# Substitutions in an antibody against 4a-hydroxytetrahydrobiopterin dehydratase

The target was 4a-hydroxytetrahydrobiopterin dehydratase from Thermoactinomycetaceae.

Target sequence (residues cited without a prefix): MKLSRREIENTLARFPGWRWENEALVKTFSFPAYMDGVHFAVRVAEEAERHDHHPDMLISYRNVTVTCTTHDTGGVTQRDVALIERIEQLMQS

Starting Fv (heavy chain H: and light chain L:, each numbered sequentially): VH: EVQLVQSGAEVKKPGESLKISCKGSGYNFAISFIGWVRQMPGKGLEWMGIIDPFDSDTRYSPSFQGQVTISADKSISTAYLQWSSLKASDTAMYYCARLNRLKNAYEFWGQGTLVTVSS VL: DIVMTQSPDSLAVSLGERATINCKSSQSEELRPLLSHFLAWYQQKPGQPPKLLIYWGSTRASGVPDRFSGSGSGTDFTLTISSLQAEDVAVYYCQQLLLLLATFGQGTKVEIK

Here is the predicted structure of the unmutated complex.
Amino acid sequence: MKLSRREIENTLARFPGWRWENEALVKTFSFPAYMDGVHFAVRVAEEAERHDHHPDMLISYRNVTVTCTTHDTGGVTQRDVALIERIEQLMQS
Amino acid sequence: EVQLVQSGAEVKKPGESLKISCKGSGYNFAISFIGWVRQMPGKGLEWMGIIDPFDSDTRYSPSFQGQVTISADKSISTAYLQWSSLKASDTAMYYCARLNRLKNAYEFWGQGTLVTVSS
Amino acid sequence: DIVMTQSPDSLAVSLGERATINCKSSQSEELRPLLSHFLAWYQQKPGQPPKLLIYWGSTRASGVPDRFSGSGSGTDFTLTISSLQAEDVAVYYCQQLLLLLATFGQGTKVEIK
């Protein structure tokens, strides 16, 4: 079920650096080296496979931009929130 | 300081149950995967399985599926490895280890728990 | 099931000489260009738990001396100790970890000749 504006605002308050853009949750992660970003992207892909919910990822030099949305709803759902929580846990370990 | 402290050595008879523990400190246990590794006397390392304490998602090596139970209680920062009925062939050293997800490797290890199963 | 096969099973090397340990994965050839990025090496000294040496195939863990290096291509991987020291006497294990499933090699014992 697509989240309301209020629910999205609450989500953004929990996850610094994420923004609501074009019906998606988006964050750019920066790394000291290109290959650090590639390894991060692989870990995100593994989480996506575990949860059967896949973000778009753009690797631009030392940056990885992750874009999470639920295509068949046209916006952000609780599945996107759950995925970004897992992605943030990767950065904390 | 990241530490994994395992429960003490065990001497058991075949057919007895056993649950050994691994307590983590110095990091956020609830979001950090814990793996278990067996080392039989004079033998190499064997990966047994892994648990995500966050949601209890658990994966086993095919060799250990159905032979042991891996669990965690994140309220006390503790992971467990458990047998319902020990065999003499379960005699081994058992290690827990914390997976560093980004490095994709086991970076921190417990001191080991020696389990001896004999008649 | 993935099998990781190390060679040799044991190795005796003079102090200051090069030690080379090989590891081979049974993983599908379709993944072979990337497999080194899922490979780690561990050192285990007698009576101690294992210690991480190398991750991502070639990156040294914190505190690991420069004499340790990892390399590989395809399904074949190598740990090299460029100038063996007395404290390097240990058993060395490779490990592939893919999609949270790990497999260790059988180990290679390194001794002073």
């Amino acid at each position: 079920m697509k989240l309301s504006r209020r629910e999205i605002e609450n989500t953004l308050a929990r996850f610094p650096g994420w923004r609501w853009e074009n019906e998606a949750l988006v964050k750019t992660f920066s790394f000291p080296a290109y290959m650090d970003g590639v390894h991060f992207a692989v870990r995100v892909a593994e989480e996506a496979e575990r949860h059967d919910h896949h973000p778009d990822m753009l690797i631009s030099y030392r940056n990885v931009t992750v874009t999470c949305t639920t295509h068949d709803t046209g916006g952000v759902t609780q599945r996107d929130v759950a995925l970004i929580e897992r992605i943030e846990q990767l950065m904390q370990s | 300081e990241v530490q994994l402290v395992q429960s003490g050595a065990e001497v058991k008879k075949p057919g007895e149950s056993l649950k050994i523990s691994c307590k983590g400190s110095g990091y956020n246990f609830a979001i950090s995967f814990i793996g278990w590794v067996r080392q039989m006397p004079g033998k190499g390392l064997e990966w047994m399985g892994i648990i995500d304490p966050f949601d209890s998602d658990t994966r086993y090596s095919p060799s250990f599926q159905g032979q042991v139970t891996i669990s965690a209680d994140k309220s006390i920062s503790t992971a467990y490895l458990q047998w319902s009925s020990l065999k003499a062939s379960d005699t081994a050293m058992y290690y827990c280890a914390r997976l560093n997800r980004l490095k994709n490797a086991y970076e921190f290890w417990g001191q080991g728990t020696l389990v001896t199963v004999s008649s | 099931d993935i099998v990781m096969t190390q060679s040799p099973d044991s190795l005796a090397v003079s102090l200051g000489e090069r030690a080379t340990i090989n590891c081979k994965s049974s993983q599908s050839e379709e993944l072979r260009p990337l497999l080194s990025h899922f490979l780690a090496w561990y050192q285990q000294k007698p009576g101690q738990p294992p210690k991480l040496l190398i991750y991502w195939g070639s990156t040294r863990a914190s505190g690991v001396p420069d004499r340790f290096s990892g390399s590989g291509s395809g399904t074949d991987f190598t740990l090299t100790i460029s100038s063996l020291q007395a404290e390097d006497v240990a058993v060395y294990y490779c490990q592939q970890l893919l999609l949270l499933l790990a497999t260790f090699g059988q180990g290679t014992k390194v001794e002073i000749k």

All structures were computed, so every binding effect is a prediction rather than a measurement.

## 1. H:F54→Y

The starting design served as the first template. In CDR-H2, H:F54 lay against target residues R86 and Q89. The model said H:F54→Y left the interface about as strong as before.

Tyrosine kept those contacts and hydrogen-bonded to E85, a bond that may only have replaced one with water. The template was unchanged.

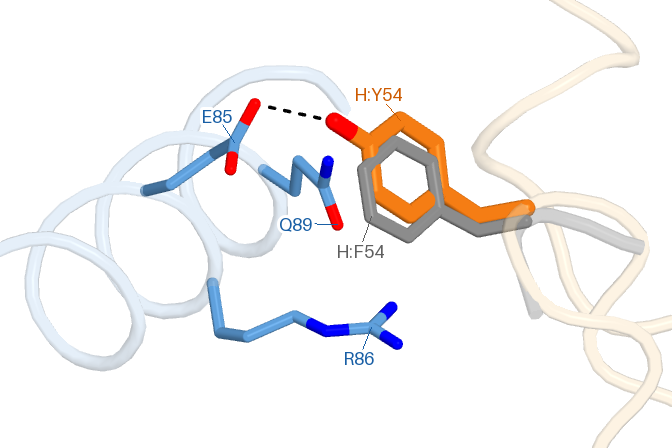
H:F54→Y with E85, R86 and Q89, showing the old side chain in gray, the new one in orange and target residues in blue. Dashes in these pictures mark polar contacts in a single prediction; only those that persist from model to model count as bonds in the text.

## 2. H:I31→Q

H:I31, in CDR-H1, rested on Q89 and Q92 near the target's C-terminus. H:I31→Q was likely a major setback for binding.

The model could not place this candidate reliably, so its contacts offered no explanation. A compact hydrophobic side chain may suit the spot better than a flexible polar one. Isoleucine stayed.

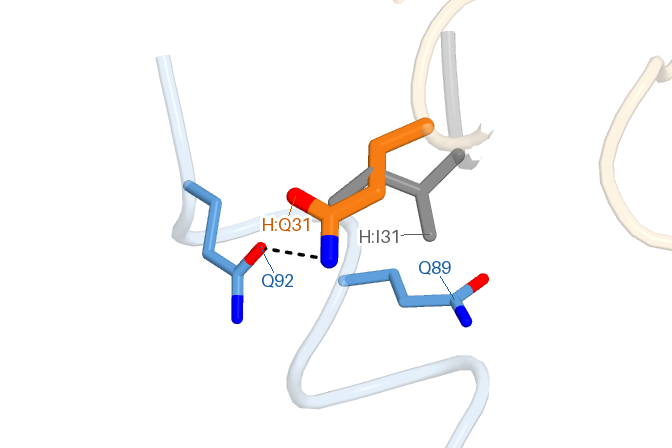
H:I31→Q with target residues Q89 and Q92.

## 3. H:N100→T

In CDR-H3, H:N100 only grazed the target's last residue, S93. All told, the H:N100→T candidate was predicted to bind more strongly.

Threonine made equally little contact with S93, leaving the gain unexplained. Its β-branched side chain might have steadied the loop. This candidate became the template.

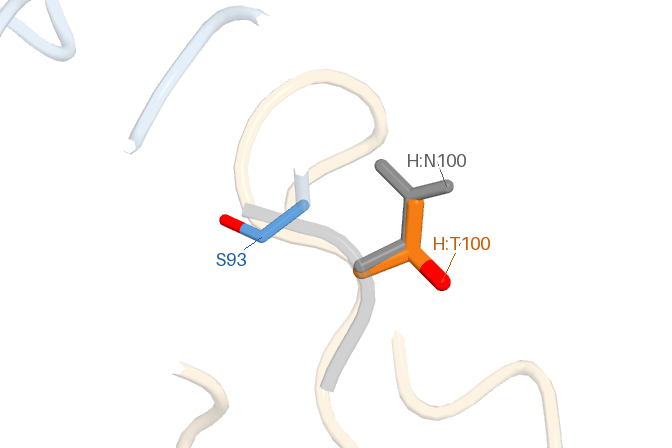
H:N100→T with target residue S93.

## 4. H:D57→K

H:D57, in CDR-H2, formed a salt bridge with R50. With H:D57→K, the modeled interaction with the target suffered.

Lysine merely brushed R50 and the target's H51, and H:R59 no longer sat near R50. Replacing an attractive charge with a repulsive one probably caused the loss. Aspartate was kept.

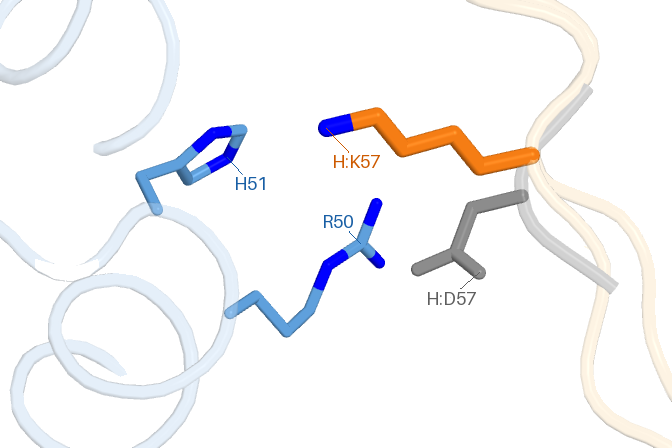
H:D57→K with target residues R50 and H51.

## 5. H:L102→K

H:L102, in CDR-H3, nestled against F40 and M91. Relative to the template, H:L102→K greatly weakened the predicted association.

Lysine made only glancing contact with R43, M91 and S93. Nearby, H:R101 lost its packing with L90, as did H:N104 with R43. The hydrophobic patch probably could not compensate for stripping water from a charged group. Leucine remained.

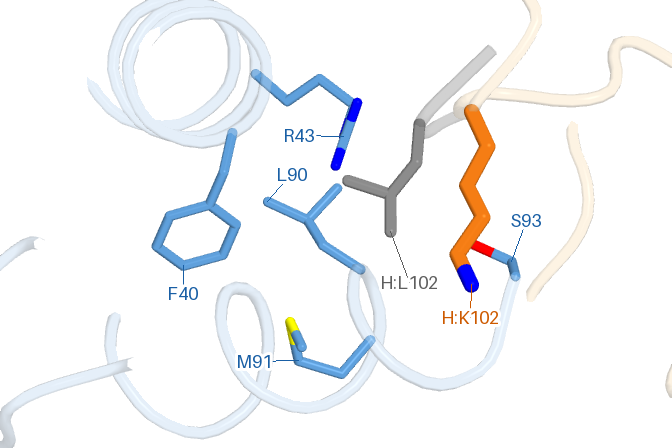
H:L102→K with target residues F40, R43, L90, M91 and S93.

## 6. H:D52→Q

H:D52, in CDR-H2, made salt bridges with R50 and R86. The prediction for H:D52→Q: a worse binder.

Glutamine hydrogen-bonded to R86 and Q89 instead. Between positively charged arginines, neutral hydrogen bonds were apparently a poor exchange for a carboxylate. The substitution was dropped.

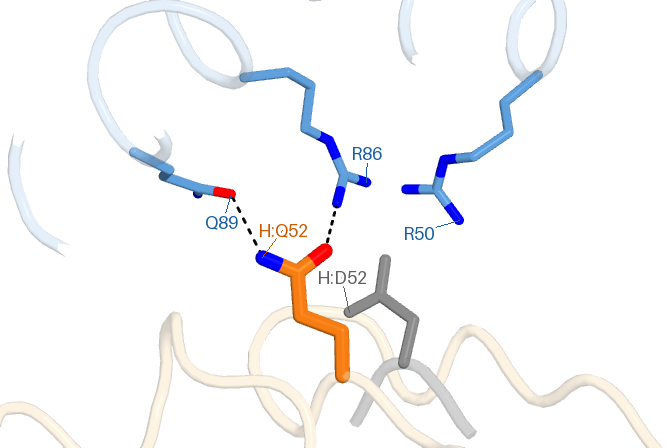
H:D52→Q with target residues R50, R86 and Q89.

## 7. L:H37→S

In CDR-L1, L:H37 leaned on the target's H39 and hydrogen-bonded to it. The model said L:H37→S greatly strengthened the interface.

Serine hydrogen-bonded to H39 and R43, added a backbone hydrogen bond with R43, and touched V42. Elsewhere, L:F38 reached E46, while H:R101 settled against S93, left the like-charged R43 and gave up its salt bridge with E46. The smaller side chain may have let the loop sit closer to this target helix. This candidate became the template, retaining H:N100→T.

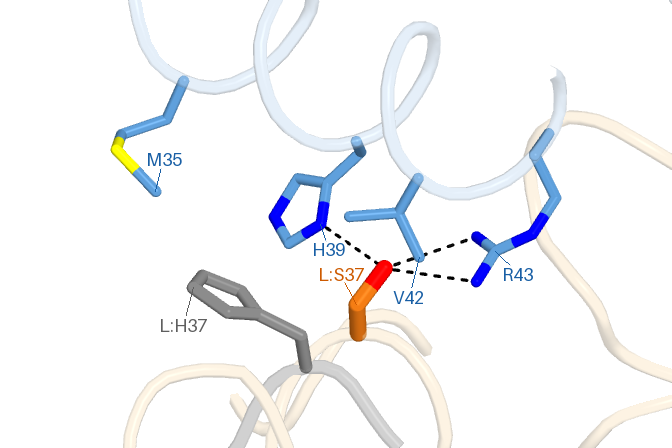
L:H37→S with target residues M35, H39, V42 and R43.

## 8. L:L99→F

L:L99, in CDR-L3, lay against E46 and made a backbone hydrogen bond to it. L:L99→F was likely a setback for binding.

Phenylalanine preserved these contacts and extended to E49, but L:F38 lost touch with E46. The ring may have fitted less well than leucine, gaining contact at a neighbor's expense. The template kept leucine.

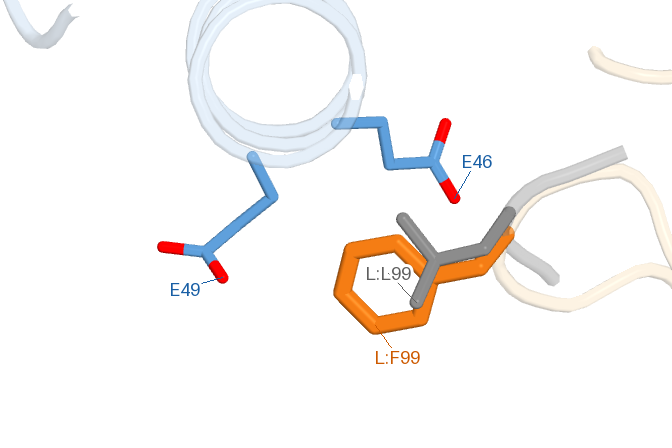
L:L99→F with target residues E46 and E49.

## 9. H:Y27→W

H:Y27, in CDR-H1, had no consistent contact with the target. All told, the H:Y27→W candidate was expected to bind more weakly.

Tryptophan found no lasting contact either, yet S93 lost its packing with H:I31 and its backbone hydrogen bond with H:R101. The larger ring possibly shifted the loops that held the target's tail. Tyrosine stayed.

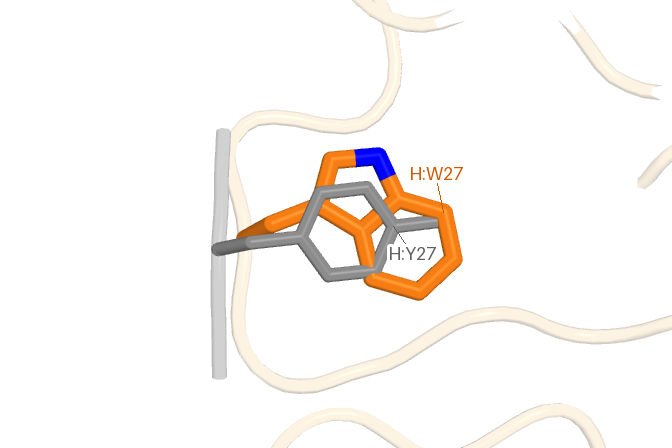
H:Y27→W, with no target residue near enough to be drawn.

## 10. H:R59→Y

H:R59, in CDR-H2, sat close to another positive charge, R50. With H:R59→Y, the computed interaction with the target was essentially unaffected.

Tyrosine hydrogen-bonded to R50, but the salt bridge between H:D52 and R50 disappeared. The gain and the loss plausibly canceled, and the template was unchanged.

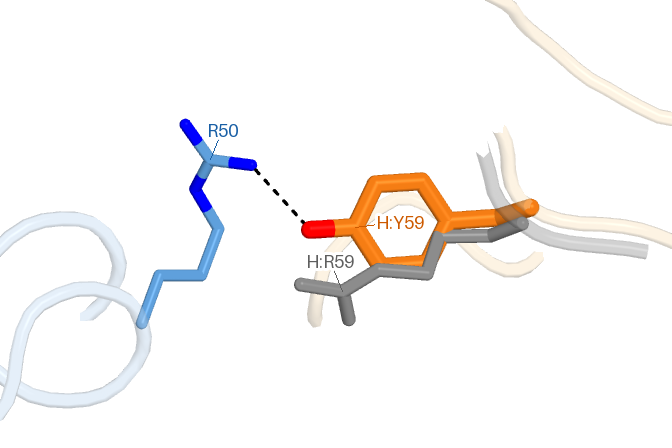
H:R59→Y with target residue R50.

## 11. H:N104→Y

H:N104, in CDR-H3, rested against R43. Relative to the template, H:N104→Y sharply weakened the predicted association.

No dependable bound arrangement emerged, so the cause remained uncertain. There may have been too little room for an aromatic ring beside R43. Asparagine was retained.

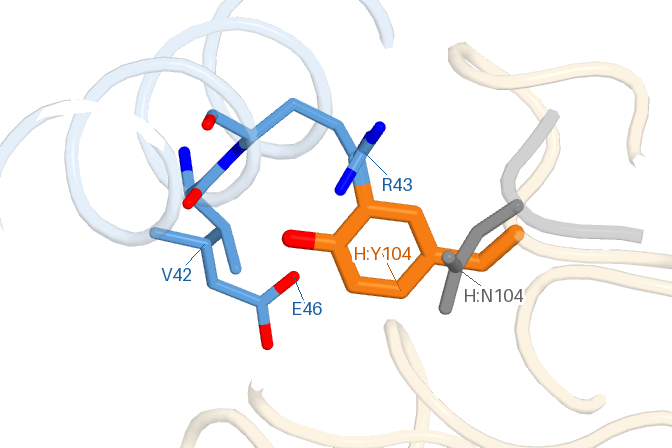
H:N104→Y with target residues V42, R43 and E46.

## 12. H:R101→K

H:R101, in CDR-H3, formed a salt bridge with E47 while lying near the like-charged R50. It also pressed against L90 and S93, and its backbone hydrogen-bonded to that of S93. The prediction for H:R101→K: a worse binder.

Lysine still touched L90, but lost E47 and S93 and sat near the positive R86. H:I31 also lost S93, although L:L99 gained contact with E49. Arginine's reach and broad guanidinium group seemed to matter beyond its charge, and it stayed.

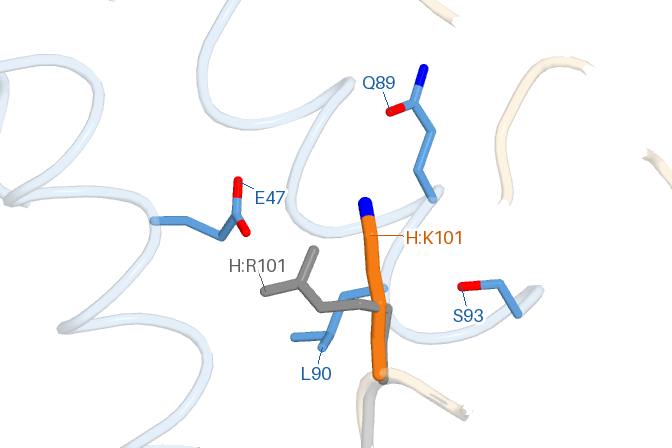
H:R101→K with target residues E47, Q89, L90 and S93.

## 13. L:L99→N

L:L99 still met E46 through packing and a backbone hydrogen bond. The model said L:L99→N weakened the interface.

Asparagine kept only the backbone bond. Packing was also lost between L:F38 and E46, and between H:R101 and S93. A smaller polar side chain probably could not replace leucine's nonpolar surface. The substitution was not kept.

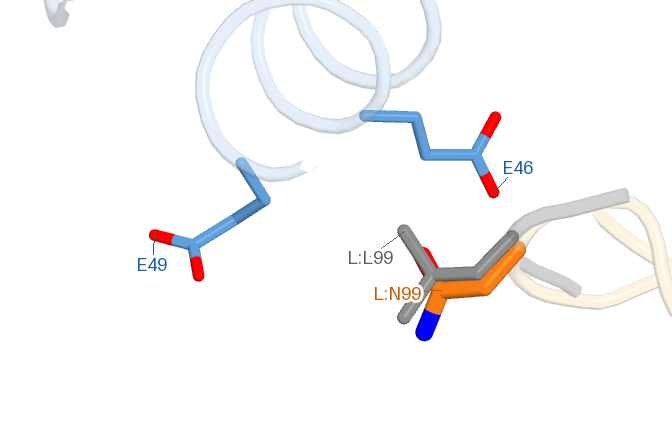
L:L99→N with target residues E46 and E49.

## 14. L:L98→Y

L:L98, in CDR-L3, scarcely reached E46. In the model, L:L98→Y was likely an improvement.

Tyrosine lay against E46, and H:L102 gained a backbone hydrogen bond with R43. The longer aromatic side chain may have filled a gap beside the helix. This candidate became the template, retaining H:N100→T + L:H37→S.

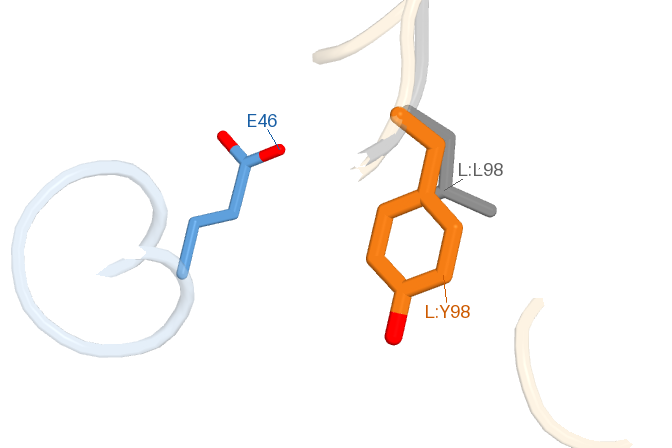
L:L98→Y with target residue E46.

## 15. L:W56→Y

L:W56, in CDR-L2, covered the target's D36 and H39. All told, the L:W56→Y candidate was predicted to bind more weakly.

Tyrosine kept H39 and hydrogen-bonded to R43, but lost D36. H:L102 traded F40 for M91 and lost its backbone bond with R43. Tryptophan's broader ring may have covered the helix better while leaving R43 available to the heavy chain. Tryptophan remained.

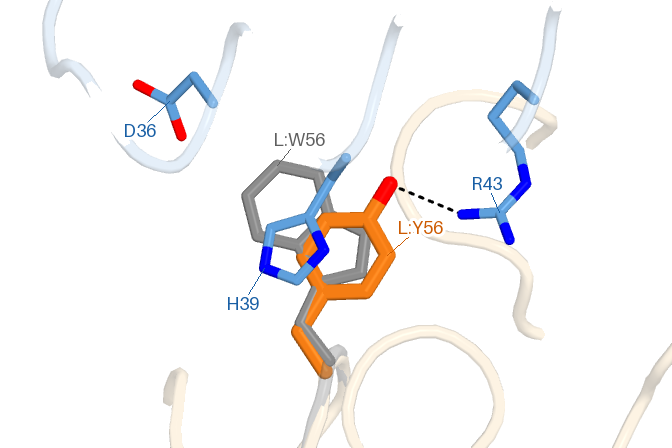
L:W56→Y with target residues D36, H39 and R43.

## 16. L:L99→R

Now beside L:Y98, L:L99 retained its packing and backbone hydrogen bond with E46. With L:L99→R, the modeled interaction with the target suffered badly.

Despite its complementary charge, arginine only skimmed E46 and E49. L:Y98 lost its packing with E46, although H:L102 gained L90. As with phenylalanine and asparagine, the likely cause was the loss of leucine's close fit. The template was unchanged.

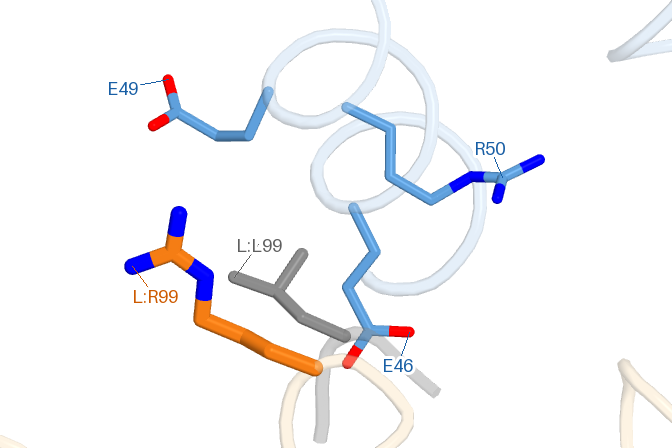
L:L99→R with target residues E46, E49 and R50.

## The final design

The best design carried H:N100→T + L:H37→S + L:L98→Y. It was predicted to bind far more strongly than the starting Fv, and its interface was modeled with confidence.

Final sequence: VH: EVQLVQSGAEVKKPGESLKISCKGSGYNFAISFIGWVRQMPGKGLEWMGIIDPFDSDTRYSPSFQGQVTISADKSISTAYLQWSSLKASDTAMYYCARLTRLKNAYEFWGQGTLVTVSS VL: DIVMTQSPDSLAVSLGERATINCKSSQSEELRPLLSSFLAWYQQKPGQPPKLLIYWGSTRASGVPDRFSGSGSGTDFTLTISSLQAEDVAVYYCQQLYLLLATFGQGTKVEIK

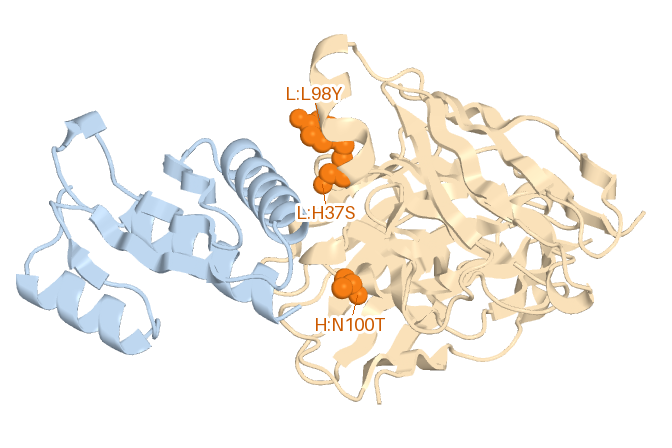
The final complex, with the target in pale blue, the binder in pale orange and side chains that differ from the start as orange spheres.

## What this target wants from a binder

Along the target helix from D36 to R50, the predictions favored side chains matched to the available space: broad tryptophan at L:56, small hydrogen-bonding serine at L:37, and tyrosine at L:98 with leucine at L:99 against E46. Beside R43, they strongly preferred asparagine to tyrosine at H:104.

Facing R50 and R86, they favored aspartates at H:52 and H:57. H:D55 also paired with R86 but was never varied. Tyrosine was tolerated at H:54 and H:59 without clear benefit.

Around F40 and the target's C-terminal end, they favored hydrophobic residues at H:102 and H:31, with arginine at H:101 linking E47 to L90 and S93. Threonine at H:100 and tyrosine at H:27 were preferred despite little direct contact, perhaps for their effect on loop shape.

The predictions argued against lysine at H:57, H:101 or H:102, glutamine at H:31 or H:52, extra bulk at H:27 or H:104, a smaller ring at L:56, and every replacement tried at L:99. They also favored preserving neighboring contacts, since a new hydrogen bond did not by itself improve computed binding.